# Fitting a minibinder to a single-stranded DNA-binding protein

The surface in question combined an exposed strand, a neighbouring helix and a long C-terminal tail ending in hydrophobic residues. It belonged to the single-stranded DNA-binding protein of Priestia aryabhattai, and an 85-residue minibinder was modelled across it. All structures and outcomes here were computed, and none was measured in an experiment.

Target sequence: MAIITVCGNVGNAEFRYSPNGHPVLTVSIADKRWNFKDEKEETYWIRAVWFGERAEKLANSIPKAKVISVTGKEAYKIYEGKIDRSIDPLDHTILQFKANDDTSPRNDTNQQQEESYPPPSDKDIPFL

Starting binder: GKKKLKIHTLYVRLKKNLNMVEAYKEMIRIGNRELEKNAEKYKDADILIIMAIDPKGTRFAMKITLGREGGKPKIKDAVVQQLPN

Predicted complex (target, then binder):
């Protein structure tokens, strides 16, 4: 068992319920490292996964983080020739929140939930 | 040579600012309503992606994996992602 601390930018945050109805929060963290041999920055992604009531609670805060530190049990497996890294968190600290744009009110009053509009850009559709 | 998935995308504006758990629940409700009202559109679909934006500009995406019950499309699995700005 390896205990590690990973500090990095929050990437994707995903929330779902498992088949048994348990909440699951999955957050990707950019583990950026300088490669001195190749003189370039390399990013190694790691997934932090929370379960249960804690996942449901943290789904309201961790996705707002820009930079997070997570300490926990490291795991990895080889999947289709690639390393799939994960961390089972014991503790976390939000080091920086994303910029707050809520201080600049927008003219979007009276908006109602509506049928879909043409997309602003279709090149950024996730999951594809 | 692989079978291509049939994917539909729906874009919506949310009435209020939501956190991820609230967005999950609301987007499930939106997805169920869409499948009820437009069942023929989704009869052979594999995935429904819902793209949502709340009033403060927070963007969410839900991937809905579709199944069938009694020949009608239904939600089999769903995951919501909060998109970066």
């Amino acid at each position: 068992m390896a205990i590690i601390t990973v500090c990095g930018n929050v990437g994707n945050a995903e929330f779902r319920y498992s088949p048994n109805g348990h909440p699951v929060l999955t957050v990707s963290i950019a583990d950026k490292r300088w490669n001195f041999k190749d003189e370039k920055e390399e990013t190694y992604w790691i997934r932090a996964v929370w379960f249960g009531e804690r996942a449901e609670k943290l789904a309201n805060s961790i996705p707002k983080a820009k930079v997070i530190s997570v300490t926990g049990k490291e795991a990895y497996k080889i999947y289709e020739g690639k390393i799939d890294r994960s961390i089972d968190p014991l503790d976390h600290t939000i080091l920086q929140f994303k910029a707050n744009d809520d201080t600049s009110p927008r003219n979007d009053t009276n908006q109602q939930q509506e049928e879909s509009y043409p997309p602003p850009s279709d090149k950024d559709i996730p999951f594809l | 040579g692989k079978k291509k998935l049939k994917i539909h995308t729906l874009y919506v504006r949310l009435k209020k600012n939501l956190n991820m758990v609230e967005a999950y629940k609301e987007m499930i409700r939106i997805g169920n309503r869409e499948l009820e009202k437009n069942a023929e559109k989704y009869k052979d679909a594999d995935i429904l992606i819902i793209m949502a934006i709340d009033p403060k500009g927070t963007r969410f995406a839900m991937k809905i994996t579709l199944g069938r019950e009694g020949g009608k499309p239904k939600i089999k699995d769903a995951v919501v992602q909060q998109l970066p700005n």

The binder's fourth strand paired with the target's strand through backbone hydrogen bonds to Ala13 and Phe15. Its first helix covered target Phe15 and the helix around Ala59, while its sheet held the tail from Ile125 to Leu128. A script chose the mutations, and each variant was built on and compared with the current lead, initially the starting binder.

## p.Tyr11Arg and p.Val21Ala

Together, p.Tyr11Arg and p.Val21Ala weakened predicted binding. On the binder's first strand, Tyr11 had touched target Ser116 and Pro119, whereas arginine met Tyr117 and Pro120. In the binder's helix, the smaller Ala21 kept target Phe15 but no longer reached Glu56. Either mutation could have been responsible.

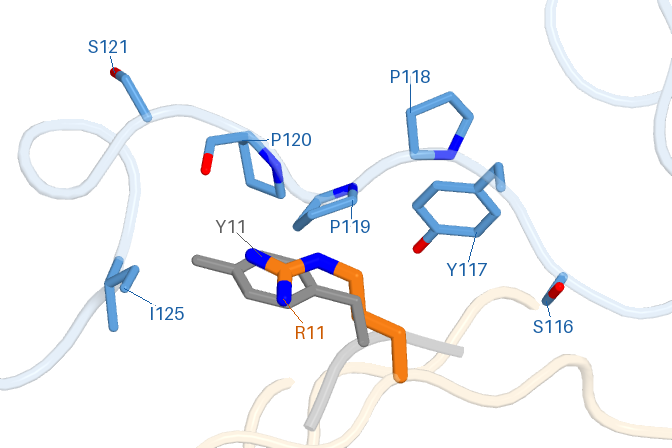
Binder p.Tyr11Arg near target Ser116, Tyr117, Pro119 and Pro120, with the old side chain gray, the new one orange and target residues blue. These views use one predicted model apiece and draw its polar contacts as dashes; the text follows the consensus of the predictions, so the two can differ.

## p.Glu34Tyr

The p.Glu34Tyr variant was predicted to bind more weakly. This helix position gained a contact with target Glu114, but binder Ile7 and Ile49 lost their hold on the tail's hydrophobic end, which may have outweighed the gain.

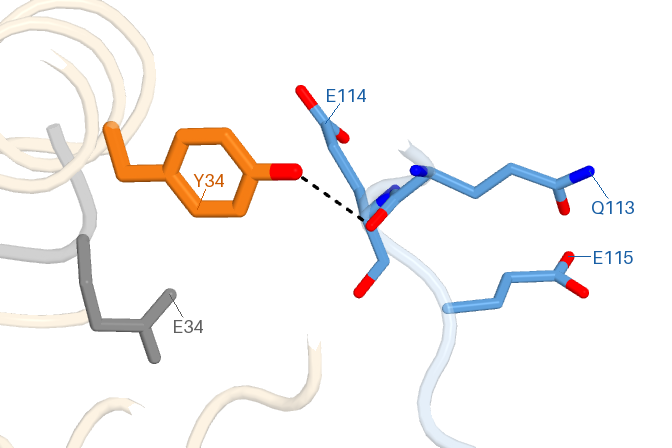
Binder p.Glu34Tyr beside target Gln113, Glu114 and Glu115.

## p.Arg13Leu and p.Lys63Glu

Predicted affinity was far lower with p.Arg13Leu and p.Lys63Glu. In the binder's sheet, Arg13 had rested against target Tyr117, and Lys63 against Phe127. The variant could not be placed reliably, so its contacts were unknown. Removing positive charge and adding negative charge near an acidic tail was a plausible cause.

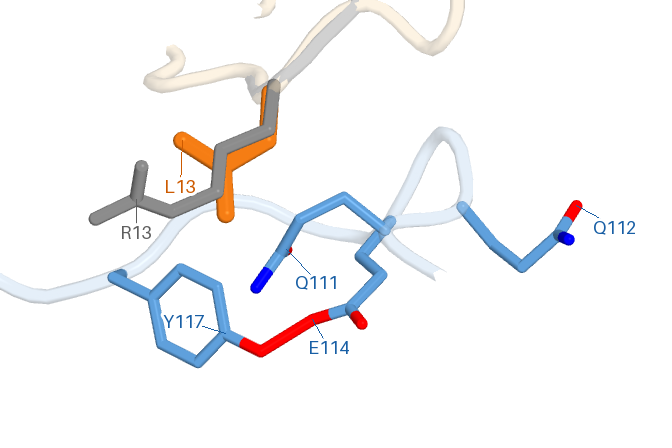
Binder p.Arg13Leu, laid onto the earlier design's pose, with target Gln111, Gln112, Glu114 and Tyr117.

## p.Leu10Ile and p.Ile49Thr

Combining p.Leu10Ile with p.Ile49Thr left predicted binding about the same, and neither was kept. Binder position 10 made no lasting target contact in either form. On the second strand, threonine gave up isoleucine's contacts with target Ile125 and Leu128, and binder Ile7 also lost Leu128. Those contacts thus seemed dispensable here, making them an incomplete explanation for p.Glu34Tyr.

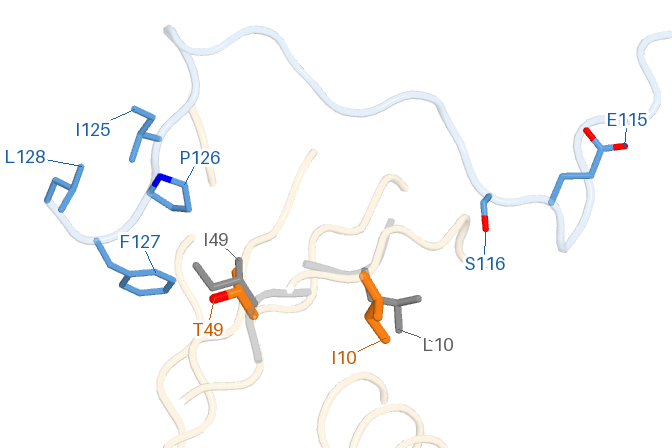
Binder p.Ile49Thr and p.Leu10Ile with target residues including Ile125 and Leu128.

## p.Met51Thr and p.Ala61Asn

With p.Met51Thr and p.Ala61Asn, both in the sheet, predicted binding was weaker. Threonine lost methionine's contact with target Pro126, although binder Asn61 still touched Pro126 and Phe127. The binder shifted, separating its Met20 from target Ala59 and breaking its Gln81 hydrogen bond to Glu14. Polar side chains probably made a poorer seat for the tail's nonpolar rings.

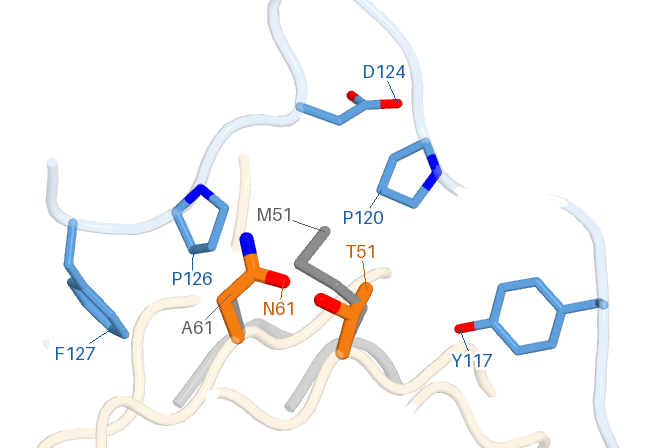
Binder p.Ala61Asn and p.Met51Thr near target Pro126 and Phe127.

## p.Met62Leu

On its own, p.Met62Leu lowered predicted affinity. Both side chains at this third-strand position only grazed target Phe127. Elsewhere, binder Ile7 lost target Leu128 and binder Tyr24 lost Arg16, suggesting an indirect effect through the binder's own packing.

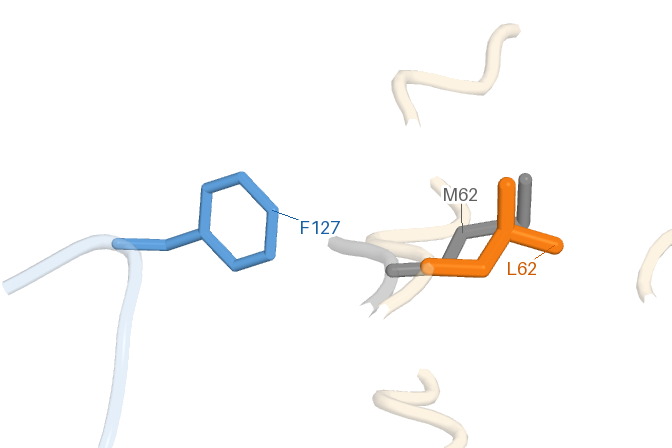
Binder p.Met62Leu beside target Phe127.

## p.Val21Met and p.Lys25Trp

The helix mutations p.Val21Met and p.Lys25Trp gave weaker predicted binding. Methionine retained valine's contacts with target Phe15 and Glu56. Tryptophan lay against and hydrogen-bonded to target Tyr17, which lysine had only brushed. These contacts did not explain the decline.

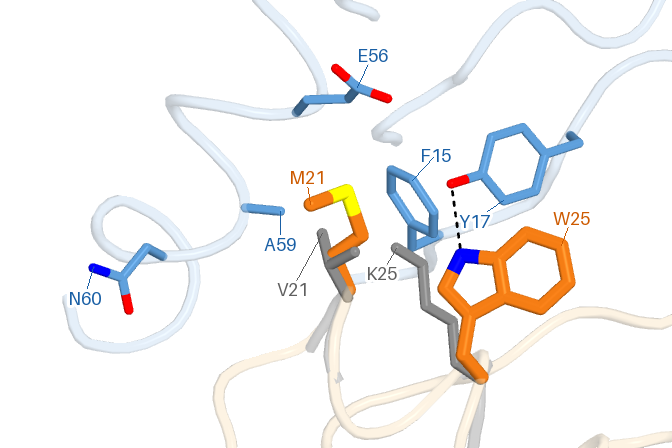
Binder p.Val21Met and p.Lys25Trp facing target Phe15, Tyr17 and Glu56.

## p.Val21Ala and p.Leu83Gln

A variant carrying p.Val21Ala and p.Leu83Gln was predicted to bind more weakly. Binder Ala21 again lost target Glu56, while Gln83, in the terminal loop, stayed against Pro126. Binder Lys25 gained a salt bridge to Glu56, but Met20 lost target Ala59. Both Ala21 variants had now fared worse, hinting that alanine was too small, though neither tested it alone.

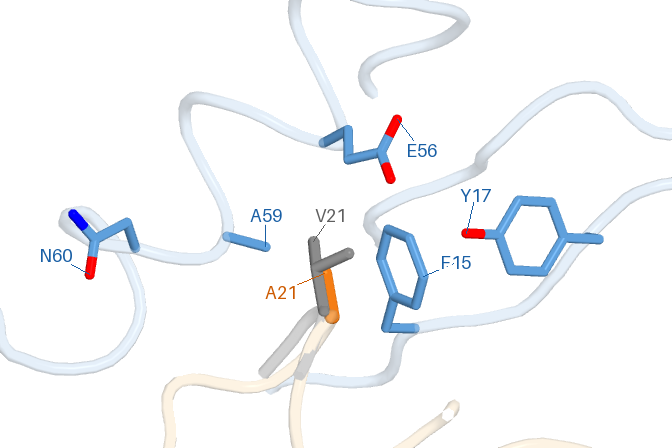
Binder p.Val21Ala near target Phe15, Glu56 and Ala59.

## p.Leu10Val and p.Tyr11Ile

Predicted affinity fell with p.Leu10Val and p.Tyr11Ile. Binder position 10 remained off the interface, and position 11 traded target Ser116 and Pro119 for Pro120. The binder moved: its Met51 also reached Pro120, but its Met20 left Ala59 and its Ile49 left Ile125 and Leu128. That rearrangement may have been the cost.

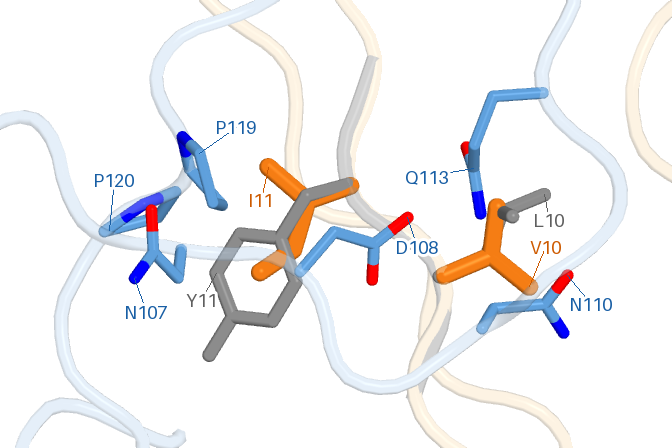
Binder p.Tyr11Ile and p.Leu10Val near target Gln113, Pro119 and Pro120, with the old binder laid onto the new pose.

## p.Leu83Lys

Predicted binding was essentially unchanged by p.Leu83Lys, so the starting binder remained the current lead. Leucine had leaned on target Pro126, whereas lysine only skimmed Asn12, Lys98 and Pro126. New contacts from binder Pro84 to target Gly11 and Asn12 may have compensated.

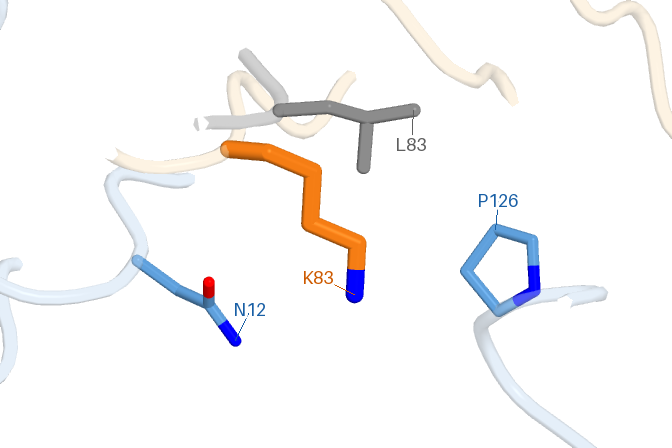
Binder p.Leu83Lys with target Asn12 and Pro126.

## p.Gln81Arg

The p.Gln81Arg variant was predicted to bind more tightly and became the current lead. On the fourth strand, glutamine had touched target Asn12, Glu14 and Phe127, with a hydrogen bond to Glu14. Arginine kept those neighbours, formed a salt bridge with Glu14 and reached Pro126. The charge pairing likely drove the gain, which came despite binder Tyr11 losing target Pro119.

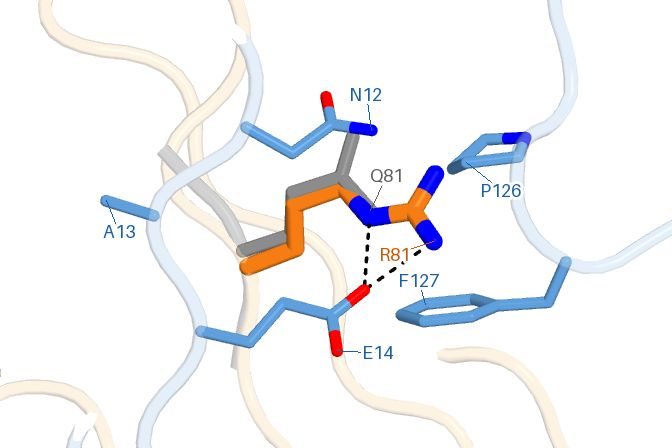
Binder p.Gln81Arg among target Asn12, Glu14, Pro126 and Phe127.

## p.Ile49Leu and p.Lys63Ser

Adding p.Ile49Leu and p.Lys63Ser made predicted binding far weaker. Binder Leu49 held target Ile125 but not Leu128, and the short serine lost lysine's contact with Phe127. As the pose changed, binder Met51 and Ala61 released target Pro126 and Met20 left Ala59, although binder Asp77 regained a salt bridge to Arg16. Both large setbacks had removed Lys63, pointing to a need for its length or charge, but each included another mutation.

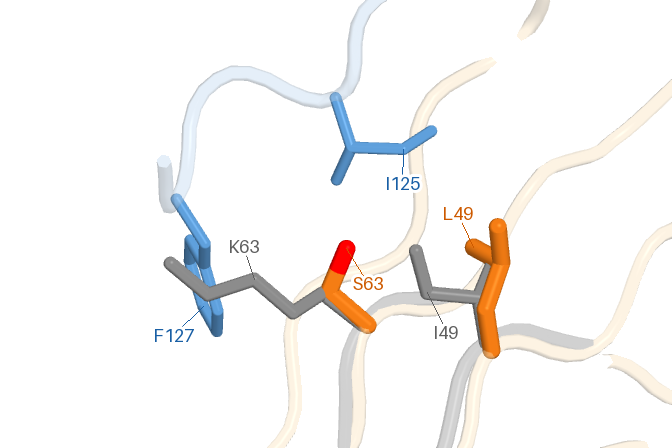
Binder p.Ile49Leu and p.Lys63Ser near target Ile125 and Phe127, with the old binder laid onto the new pose.

## p.Arg13Phe and p.Lys63Arg

Pairing p.Arg13Phe with p.Lys63Arg lowered predicted affinity. Phenylalanine lost the contact with target Tyr117, while binder Arg63 preserved the one with Phe127. Binder Ala61 also met Phe127, and Met20 lost target Ala59. The decline was milder than with glutamate or serine at 63, consistent with a preference for a long, positive side chain, though the accompanying mutations differed.

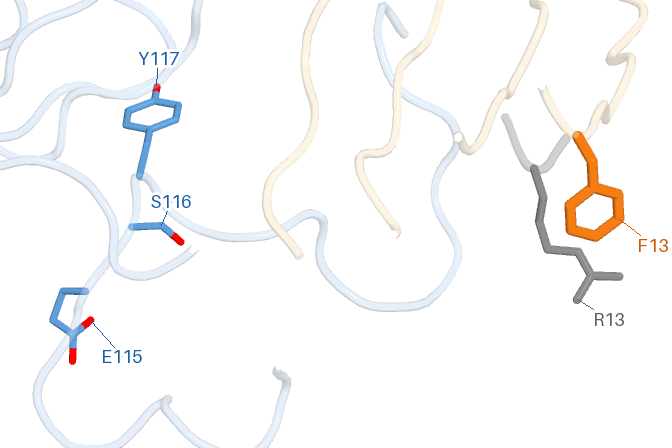
Binder p.Arg13Phe beside target Glu115, Ser116 and Tyr117.

## p.Asn17Asp

Predicted affinity held about level with p.Asn17Asp, which was not carried forward. Neither side chain in this binder loop engaged the target consistently, so the added charge apparently had little to act on.

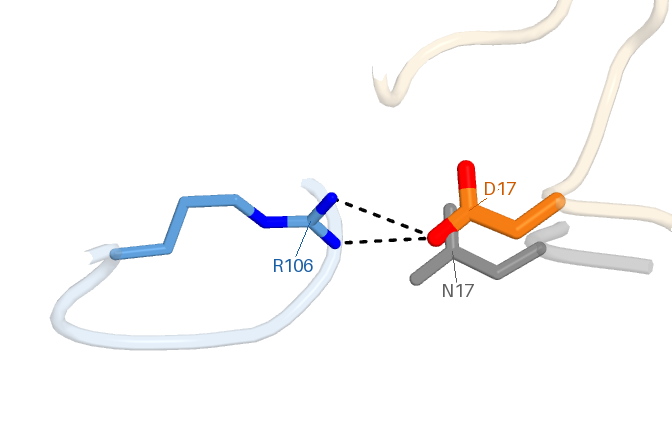
Binder p.Asn17Asp with target Arg106.

## p.Met20Leu and p.Val21Tyr

With p.Met20Leu and p.Val21Tyr, predicted binding was stronger, and both joined Arg81 in the current lead. Leucine occupied methionine's site among target Ala13, Glu14, Phe15, Ala59 and Pro63, adding a backbone hydrogen bond to Ala59. Tyrosine kept valine's partners, target Phe15 and Glu56, and the salt bridge from binder Asp77 to Arg16 returned. A less flexible leucine and a broad aromatic ring may have seated the helix better, but their contributions were not separated.

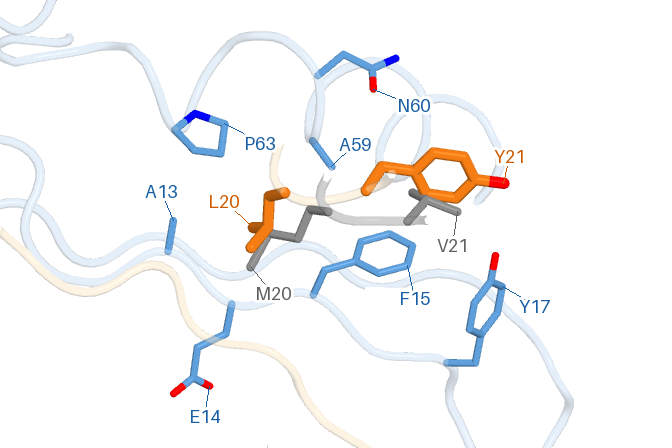
Binder p.Met20Leu and p.Val21Tyr against target Ala13, Phe15, Ala59 and Pro63.

## p.Asn19Thr and p.Val80Ile

Predicted affinity was higher with p.Asn19Thr and p.Val80Ile, and both were kept. In the loop before the binder's helix, threonine preserved the hydrogen bond to target Asn60. On the fourth strand, isoleucine retained valine's backbone pairing and contact with target Phe15. The unchanged partners left the gain unexplained, although the larger isoleucine may have fitted more snugly.

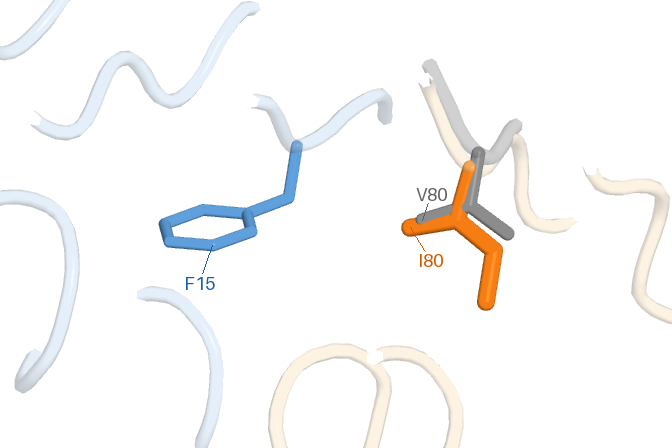
Binder p.Val80Ile beside target Phe15.

## The resulting design

The best design carried p.Asn19Thr, p.Met20Leu, p.Val21Tyr, p.Val80Ile and p.Gln81Arg. It was predicted to bind far more tightly than the starting binder, with a confidently modelled interface.

Final binder: GKKKLKIHTLYVRLKKNLTLYEAYKEMIRIGNRELEKNAEKYKDADILIIMAIDPKGTRFAMKITLGREGGKPKIKDAVIRQLPN

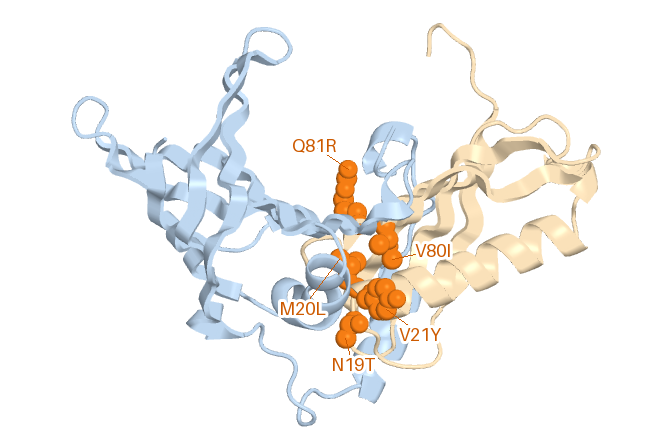
The whole final complex, with the target pale blue, the binder pale orange and side chains that differ from the start as orange spheres.

## What this target wants from a binder

The predictions favored refining the fit around the target's strand and adjacent helix. Binder Ile80 and Gln82 supplied backbone pairing, while Leu20, Tyr21, Tyr24 and Ile80 surrounded target Phe15 with aliphatic and aromatic side chains. Polar partners bordered that patch: binder Thr19 hydrogen-bonded to target Asn60, Asp77 paired with Arg16, and Arg81 with Glu14. Arginine at 81 was the only improvement isolated by a single mutation.

Along the tail, the predictions favored keeping nonpolar binder residues at 51 and 61 against target Pro126, a long, positive side chain at 63 against Phe127, and the original Tyr11, Arg13 and Met62. The changes to avoid, mostly inferred from paired mutations, were a short or acidic residue at 63, polar replacements at 51 and 61, and alanine at 21. Extra contacts alone were a poor guide, since variants with new aromatics at 25 or 34 reached further onto the target and still had lower predicted affinity.